Engineer: The target is a CoA-binding protein from Phaeovulum veldkampii, possibly just one domain of it, and the design is a 75-residue minibinder.

Target sequence: MEPNDNILRGALDGAHVVAIVGLSPNPARPSYQVAQFWQGWGARIVPVNPGHAGELILGEQVWPDLAAIPAQTAVDTLDIFRRSEAVPDIVDQALVHLPQLAVIWMQLGIRHPQAAGRARARGLLVIEDRCPKIEAARLWFPGQPPTNYEV

Starting binder: MDLEEVQEELLKKMVSGEMEDAVKLFAKYRKKFNFSKKDVKEFIKFLIRLFGDKEKGKELYEKYFGDDGLDIDFQ

Co-folded model of the target and the binder:
């Protein structure tokens, strides 16, 4: 079942600390552009990419995996830029290491109903095959700005 | 174009284009749809949030809407 617009608005408005799995340092890549979106939206990003661990992307340290994120970071939102086959392991690690996690976004073309089901059973909101930047733009323009944007 | 068509094109520019492309389109149809100074400010504020680029948003505001006033703080 597709999330309705009110659910999507809530997910966007509630995002304060966003872990981004598969964040690329290349500004031409969607993961980088969505990370810029999250920062503009007022969230802190937490980049996760084993190939870039220890580097800075958009001013934030890159962690090699979810387990490496410092325990006090309080990640509330996970944004996954990995192929669907990698999703189950990422979700399982998120459920173990991110106790504050409330929302999982699987980016365009990324779906895993079984992993989504496990996360939903733990009370998480899971949004498959959707981009938060696209949804924010879409929700703003049909006559209404997002409810939580700040001047 | 009617308003709905402009909105669909703006969405396309915002999603897959550059910030300036969206600003140009908004400016092009400003008079036709009577977009107020408040509408312009809210649009630029939203683009700054959406693209994560305050300096570019301020630059584009001045370039396309400078007649509205140049001393506007976009947070």
């Amino acid at each position: 079942m597709e999330p309705n617009d009110n659910i999507l608005r809530g997910a966007l408005d509630g995002a304060h600390v966003v872990a981004i799995v598969g964040l690329s340092p290349n500004p031409a890549r969607p993961s980088y552009q969505v990370a810029q979106f999250w920062q503009g939206w007022g969230a802190r990003i937490v980049p996760v990419n084993p190939g870039h661990a220890g580097e800075l992307i958009l001013g934030e340290q890159v962690w090699p995996d979810l387990a490496a994120i410092p325990a006090q970071t309080a990640v509330d939102t996970l944004d996954i830029f990995r192929r669907s086959e990698a999703v189950p392991d990422i979700v399982d690690q998120a459920l173990v290491h991110l106790p504050q996690l409330a929302v999982i976004w699987m980016q365009l073309g990324i779906r895993h109903p079984q992993a989504a089901g496990r996360a939903r059973a733990r009370g998480l909101l899971v949004i498959e095959d959707r981009c938060p930047k696209i949804e924010a733009a879409r929700l703003w323009f049909p006559g209404q700005p997002p409810t939580n944007y700040e001047v | 174009m009617d308003l709905e068509e402009v909105q669909e094109e703006l969405l396309k520019k915002m999603v897959s284009g550059e910030m300036e492309d969206a600003v140009k389109l908004f400016a092009k149809y400003r008079k036709k749809f009577n977009f107020s100074k408040k509408d312009v400010k809210e649009f630029i504020k939203f683009l700054i949030r959406l693209f994560g680029d305050k300096e570019k948003g301020k630059e584009l505001y001045e370039k396309y809407f400078g007649d509205d006033g140049l001393d506007i703080d976009f947070q």

Where does the binder sit?

Analyst: On a largely hydrophobic helical surface, including target F37, W41, I134, A137 and W140, and on the adjoining loop around F141. Binder helix 1 contributes Q7, L10, L11, M14 and V15, and helix 3 contributes F43, F46, R49 and L50. All structures and outcomes here are computer predictions, with nothing measured.

Engineer: The starting binder is our reference, the design each variant is built from and compared with. What does F46Y/R49E do?

Analyst: The modelled interface deteriorates sharply, leaving no reliable placement for the binder. In the reference, helix 3's F46 lies against target W41, A137 and W140, while R49 rests on W41 and hydrogen-bonds to its backbone. Tyrosine adds a hydroxyl in nonpolar surroundings, and glutamate cannot donate that bond. Either could be responsible.

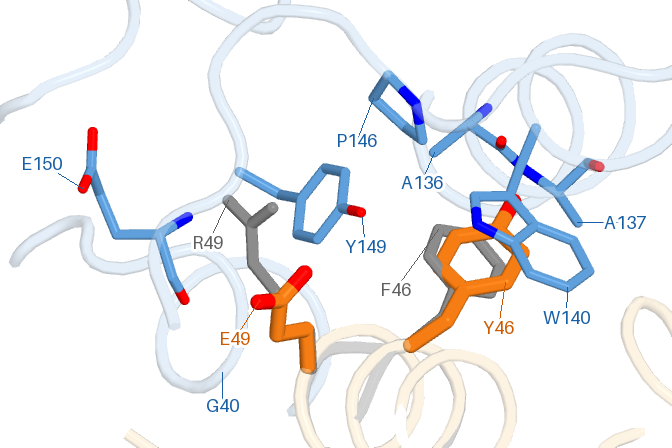
F46Y/R49E laid onto the earlier pose near target A137 and W140, with old side chains gray, new ones orange and target residues blue. The close-ups each come from a single predicted structure, whose polar contacts are dashed; the discussion ignores those that don't recur across predictions.

Engineer: What about G17N?

Analyst: It is predicted to be helpful, and this variant becomes the reference. The loop glycine has no consistent contact with the target. Asparagine reaches target Q33 and hydrogen-bonds to K133, and the binder shifts position. A small amide plausibly suits this polar edge of the site.

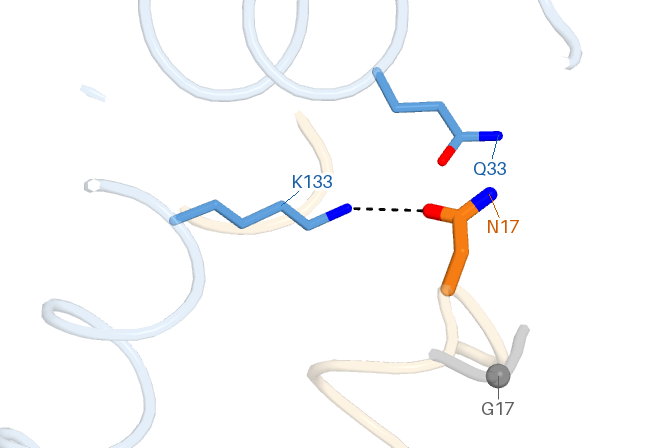
G17N with target Q33 and K133.

Engineer: And F46M/L50A?

Analyst: The modelled interaction gets much weaker, with no dependable binding geometry, so both mutations are dropped. L50, a turn along helix 3 from F46, normally nestles among target F37, K133 and A137. Losing an aromatic ring and most of a leucine together probably hollows out the hydrophobic contact.

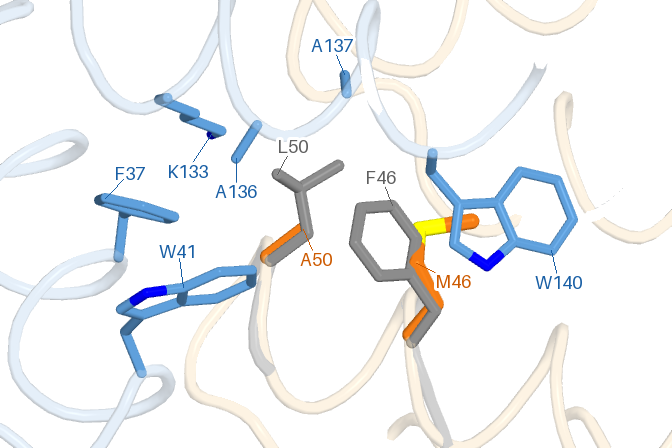
F46M/L50A laid onto the earlier pose, with target F37, W41, A137 and W140.

Engineer: How does N34D/L50V fare?

Analyst: It is predicted to be very harmful, and the binder's position becomes uncertain. The loop residue N34 touches target E150 in the reference, so aspartate could bring like charges together. Valine is shorter than leucine and less comfortable in a helix, and may fall short of target F37. The pairing leaves the cause open.

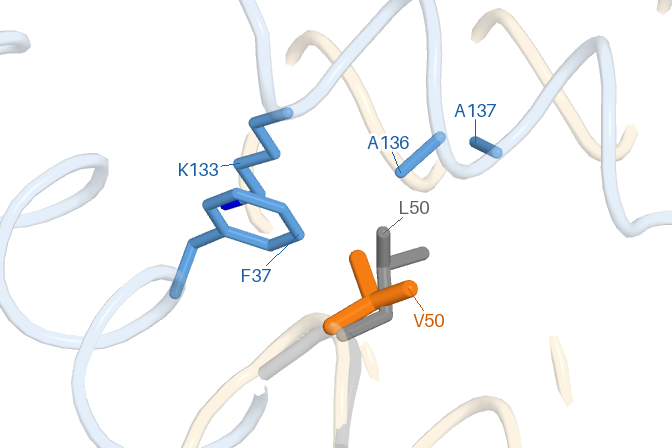
L50V with target F37, K133, A136 and A137.

Engineer: What happens with L3R?

Analyst: The prediction is essentially unchanged, and L3 stays. This leucine, at the start of helix 1, leans on target P146, whereas arginine only grazes the stretch from Q144 to T147. That peripheral contact seems to matter little.

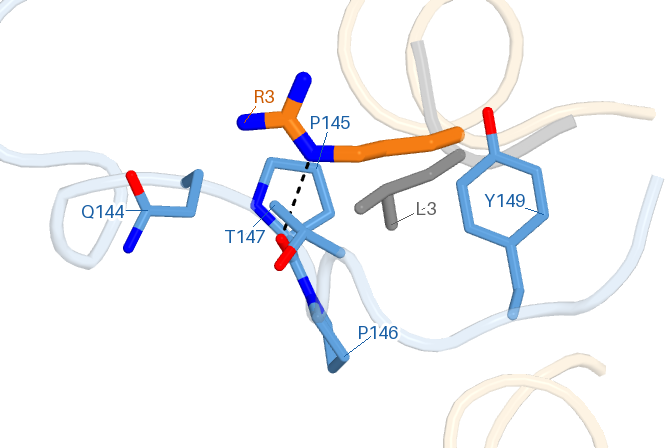
L3R with target Q144, P145, P146 and T147.

Engineer: Take L10W/E42V.

Analyst: The modelled interface deteriorates badly, and no convincing complex forms. Helix 1's L10 sits against target F141, where a bulky tryptophan may not fit. Helix 3's E42 only brushes target W140, but valine removes its charge and could strain the helix, so it may share the blame.

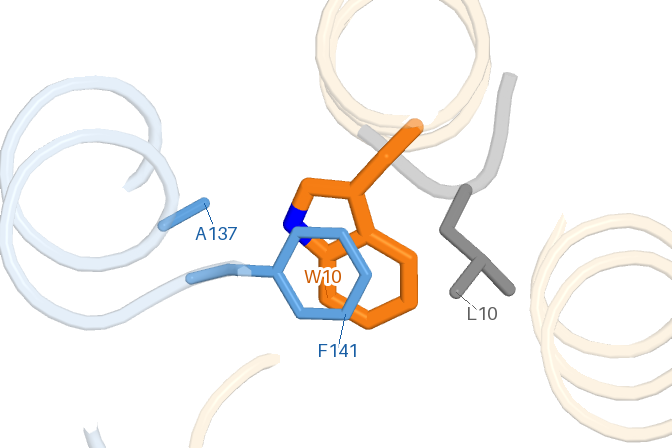
L10W with target A137 and F141.

Engineer: What comes of F43M/F51Y?

Analyst: A far weaker modelled interaction, with no trustworthy arrangement of the two chains. Both positions are in helix 3: F43 meets target W140, and F51 skims Q36 and K133. Methionine gives up a flat aromatic face, while tyrosine adds a hydroxyl to accommodate. Either might disturb the interface or the binder's own core.

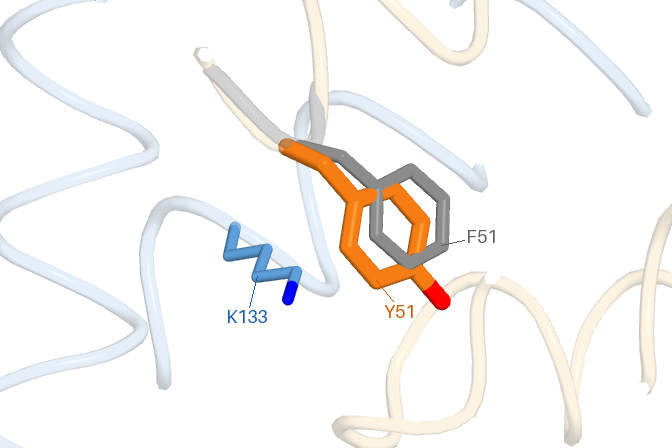
F51Y with target K133.

Engineer: And F35Y/L50A?

Analyst: This pair is predicted to be severely harmful, again leaving the binder without a clear placement. F35, in a loop, has no lasting target contact, while alanine at 50 would retreat from target F37, K133 and A137. Every variant that shortens L50 has fared badly, which suggests its bulk matters, though each carries another mutation.

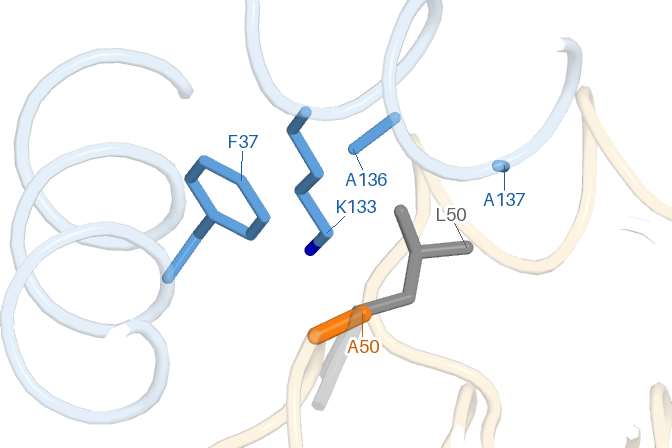
L50A with target F37, K133, A136 and A137.

Engineer: What does E42V/F46L give?

Analyst: The modelled interaction gets weaker, so the reference stands. Leucine at 46 keeps target W140 but loses W41 and A137, and position 42 trades a faint contact with W140 for one with P142. The binder shifts: F43 leaves W140, and L50 exchanges K133 for A136. Leucine probably cannot span the surface that phenylalanine covers, although valine may contribute too.

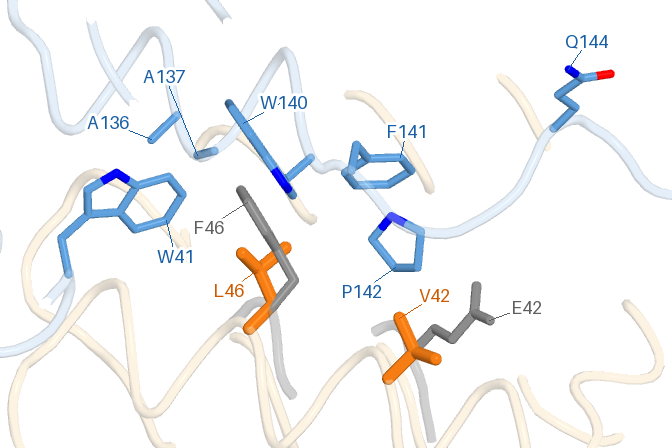
E42V/F46L with target W41, A137, W140 and P142.

Engineer: How about G52E?

Analyst: The modelled interface deteriorates drastically, and the binder has no credible position. G52 lies in the loop just after helix 3, lightly touching target Q36 and G40. There may be little room for a side chain, or the turn may need backbone angles that glycine adopts most easily.

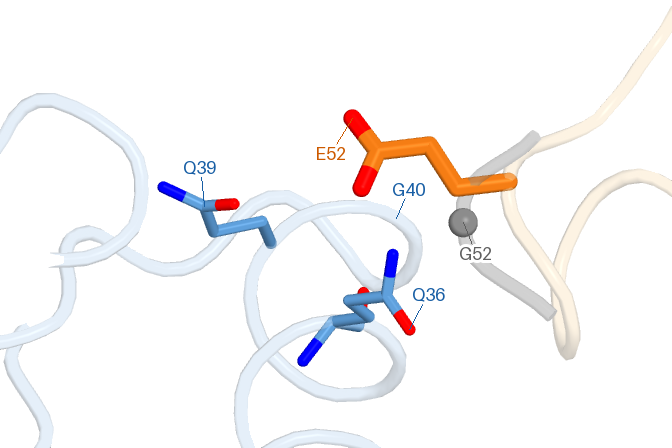
G52E with target Q36, Q39 and G40.

Engineer: What is the effect of D39Y?

Analyst: The modelled interface improves, and the mutation joins G17N in the reference. Aspartate, early in helix 3, only skirts target Q144 and P145, whereas tyrosine settles against W140. Its broad ring likely buries surface that a short, charged side chain cannot.

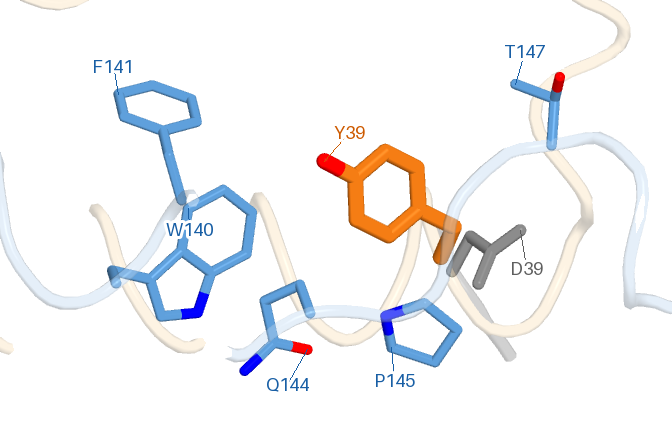
D39Y with target W140, F141, Q144 and P145.

Engineer: And D67N?

Analyst: It is predicted to be harmful and is not kept. Neither residue at this helix 4 position makes a stable target contact, and binder Y39 actually gains one with target Y149. The contacts don't explain the decline.

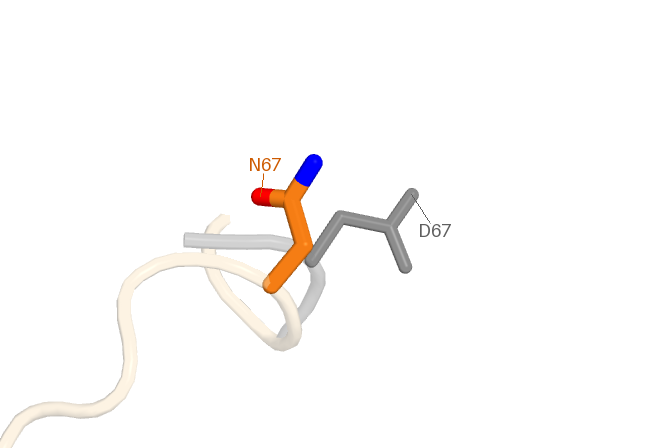
D67N with the old binder laid onto the new pose, and no target residue close enough to draw.

Engineer: What about N17G/K38Q?

Analyst: Here the modelled interaction gets weaker, so N17 and K38 remain. Glycine gives up the contact with target Q33 and the hydrogen bond to K133. In helix 3, glutamine loses only lysine's slight touch on target E150. Since G17N helped by itself, its reversal is the likelier cause.

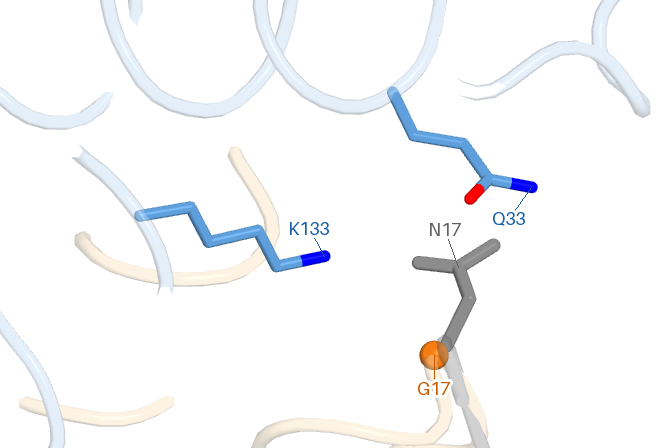
N17G with target Q33 and K133.

Engineer: How does Q7L/L10T do?

Analyst: The modelled interaction gets stronger, and both mutations enter the reference. Both helix 1 positions keep touching target F141, and L7 also reaches G143. Elsewhere, binder N17 gains a hydrogen bond to Q33 and L50 picks up A136. Leucine may suit the aromatic ring better than glutamine, and a smaller residue at 10 may let the helix settle, but their effects can't be separated.

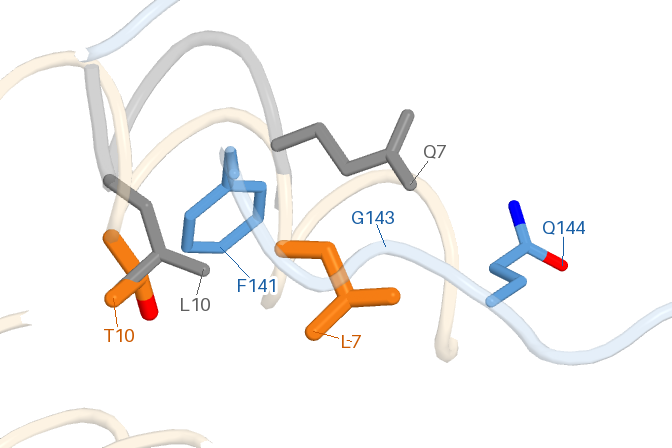
Q7L/L10T with target F141, G143 and Q144.

Engineer: What does V15I/E42K change?

Analyst: Very little: it is predicted to be harmless but no help, and is set aside. Isoleucine in helix 1 meets target I134 just as valine does. Lysine at 42 lies more fully against P142 than glutamate, and binder Y39 gains a hydrogen bond to the backbone of G143. These added contacts bring no net gain.

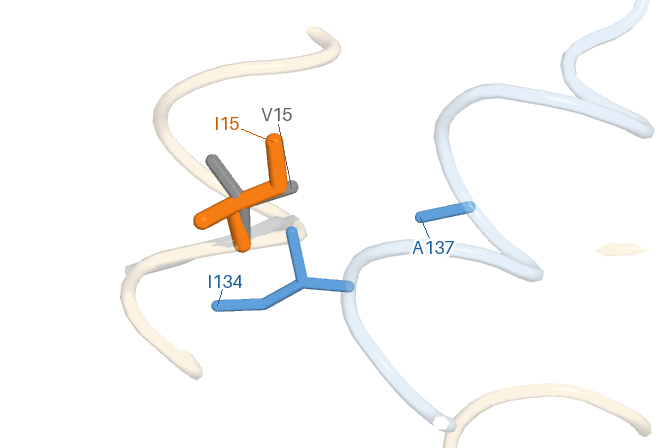
V15I with target I134 and A137.

Engineer: And T10V/G52T?

Analyst: The modelled interface deteriorates greatly, and neither mutation is retained. Valine, much the same shape as threonine, keeps target F141. T52 presses against Q36 and G40 and hydrogen-bonds to the Q36 backbone, while binder L50 loses A136. Given G52E, I suspect that a side chain at 52 distorts the turn or props the helix away, though valine isn't cleared.

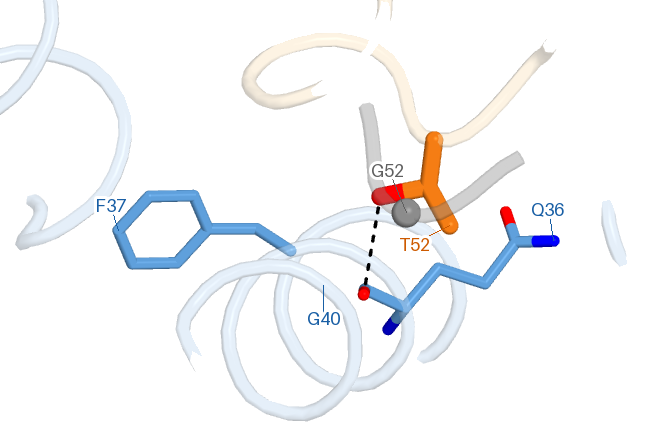
G52T with target Q36, F37 and G40.

Engineer: What happens with M14L/K38E?

Analyst: The pair is predicted to be helpful, making this the new reference. Leucine in helix 1 touches target F141 as methionine does, and neither lysine nor glutamate at 38 holds a target contact here. Binder E42 gains P142, while F43 loses F141. The less flexible leucine might fit more snugly, but the contacts don't clearly account for the gain.

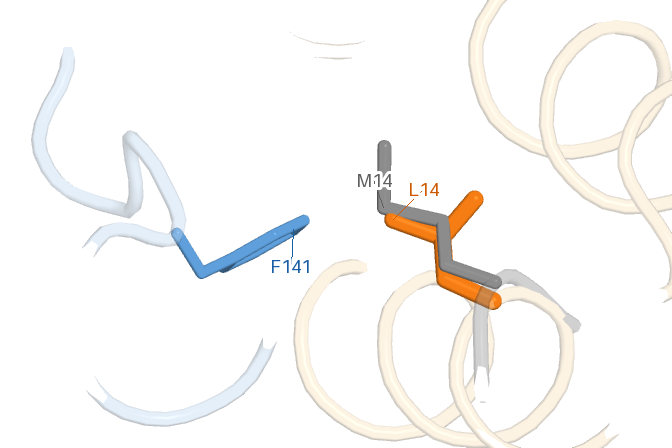
M14L with target F141.

Engineer: What about Y39D?

Analyst: The modelled interaction gets far weaker, so tyrosine stays. In this reference, Y39 lies along target P142, Q144 and P145 and hydrogen-bonds to the P142 backbone. Aspartate holds none of these. The binder shifts, with E42 losing P142 and F43 regaining F141. As the only mutation, it is good evidence that tyrosine helps anchor the binder to this loop.

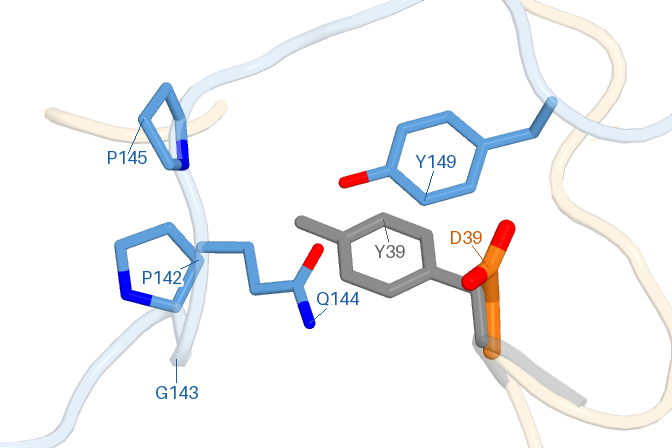
Y39D with target P142, G143, Q144 and P145.

Engineer: And I48V?

Analyst: The modelled interface holds about level, and I48 is retained. Neither side chain at this helix 3 position engages the target, and the binder apparently tolerates losing a methyl group there.

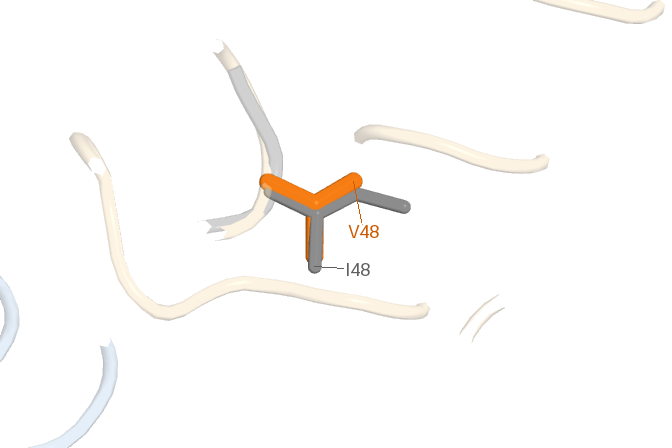
I48V, with no target residue close enough to draw.

Engineer: Which design comes out best overall?

Analyst: The one carrying Q7L/L10T/M14L/G17N/K38E/D39Y. Its modelled interface is confidently placed and far better than the starting one.

Final binder: MDLEEVLEETLKKLVSNEMEDAVKLFAKYRKKFNFSKEYVKEFIKFLIRLFGDKEKGKELYEKYFGDDGLDIDFQ

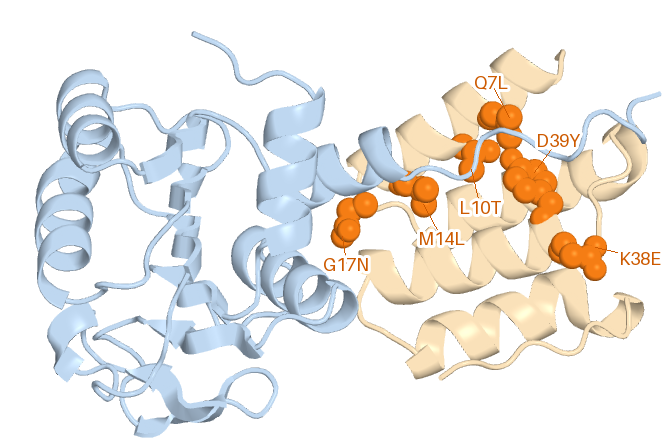
The whole final complex, with the target pale blue, the binder pale orange and side chains that differ from the start as orange spheres.

Engineer: So what does this target want from a binder?

Analyst: The predictions favor a hydrophobic center with hydrogen bonds at its edges. On helix 1, binder L7, T10, L11 and L14 surround target F141, and V15 covers I134, so small or medium aliphatic side chains, or threonine at 10, seem suitable. On helix 3, they favor phenylalanine at 46 across target A137, W140, F141 and P142, and a full-length leucine at 50 against F37, K133, A136 and A137. Binder R49 rests on target W41, and F51 on K133.

The clearest gains, each isolated by a single mutation, are at the edges: asparagine at 17, whose amide bonds to target Q33 and K133, and tyrosine at 39, which offers the P142 loop both a ring and a hydrogen bond. Positions 3, 15, 42 and 48 show some latitude.

The predictions argue against replacing G52, or losing aspartate at 67 to asparagine, and against going back to glycine at 17 or aspartate at 39. Shortening L50, replacing F46 and putting tryptophan at 10 also look risky, although that evidence comes only from paired mutations.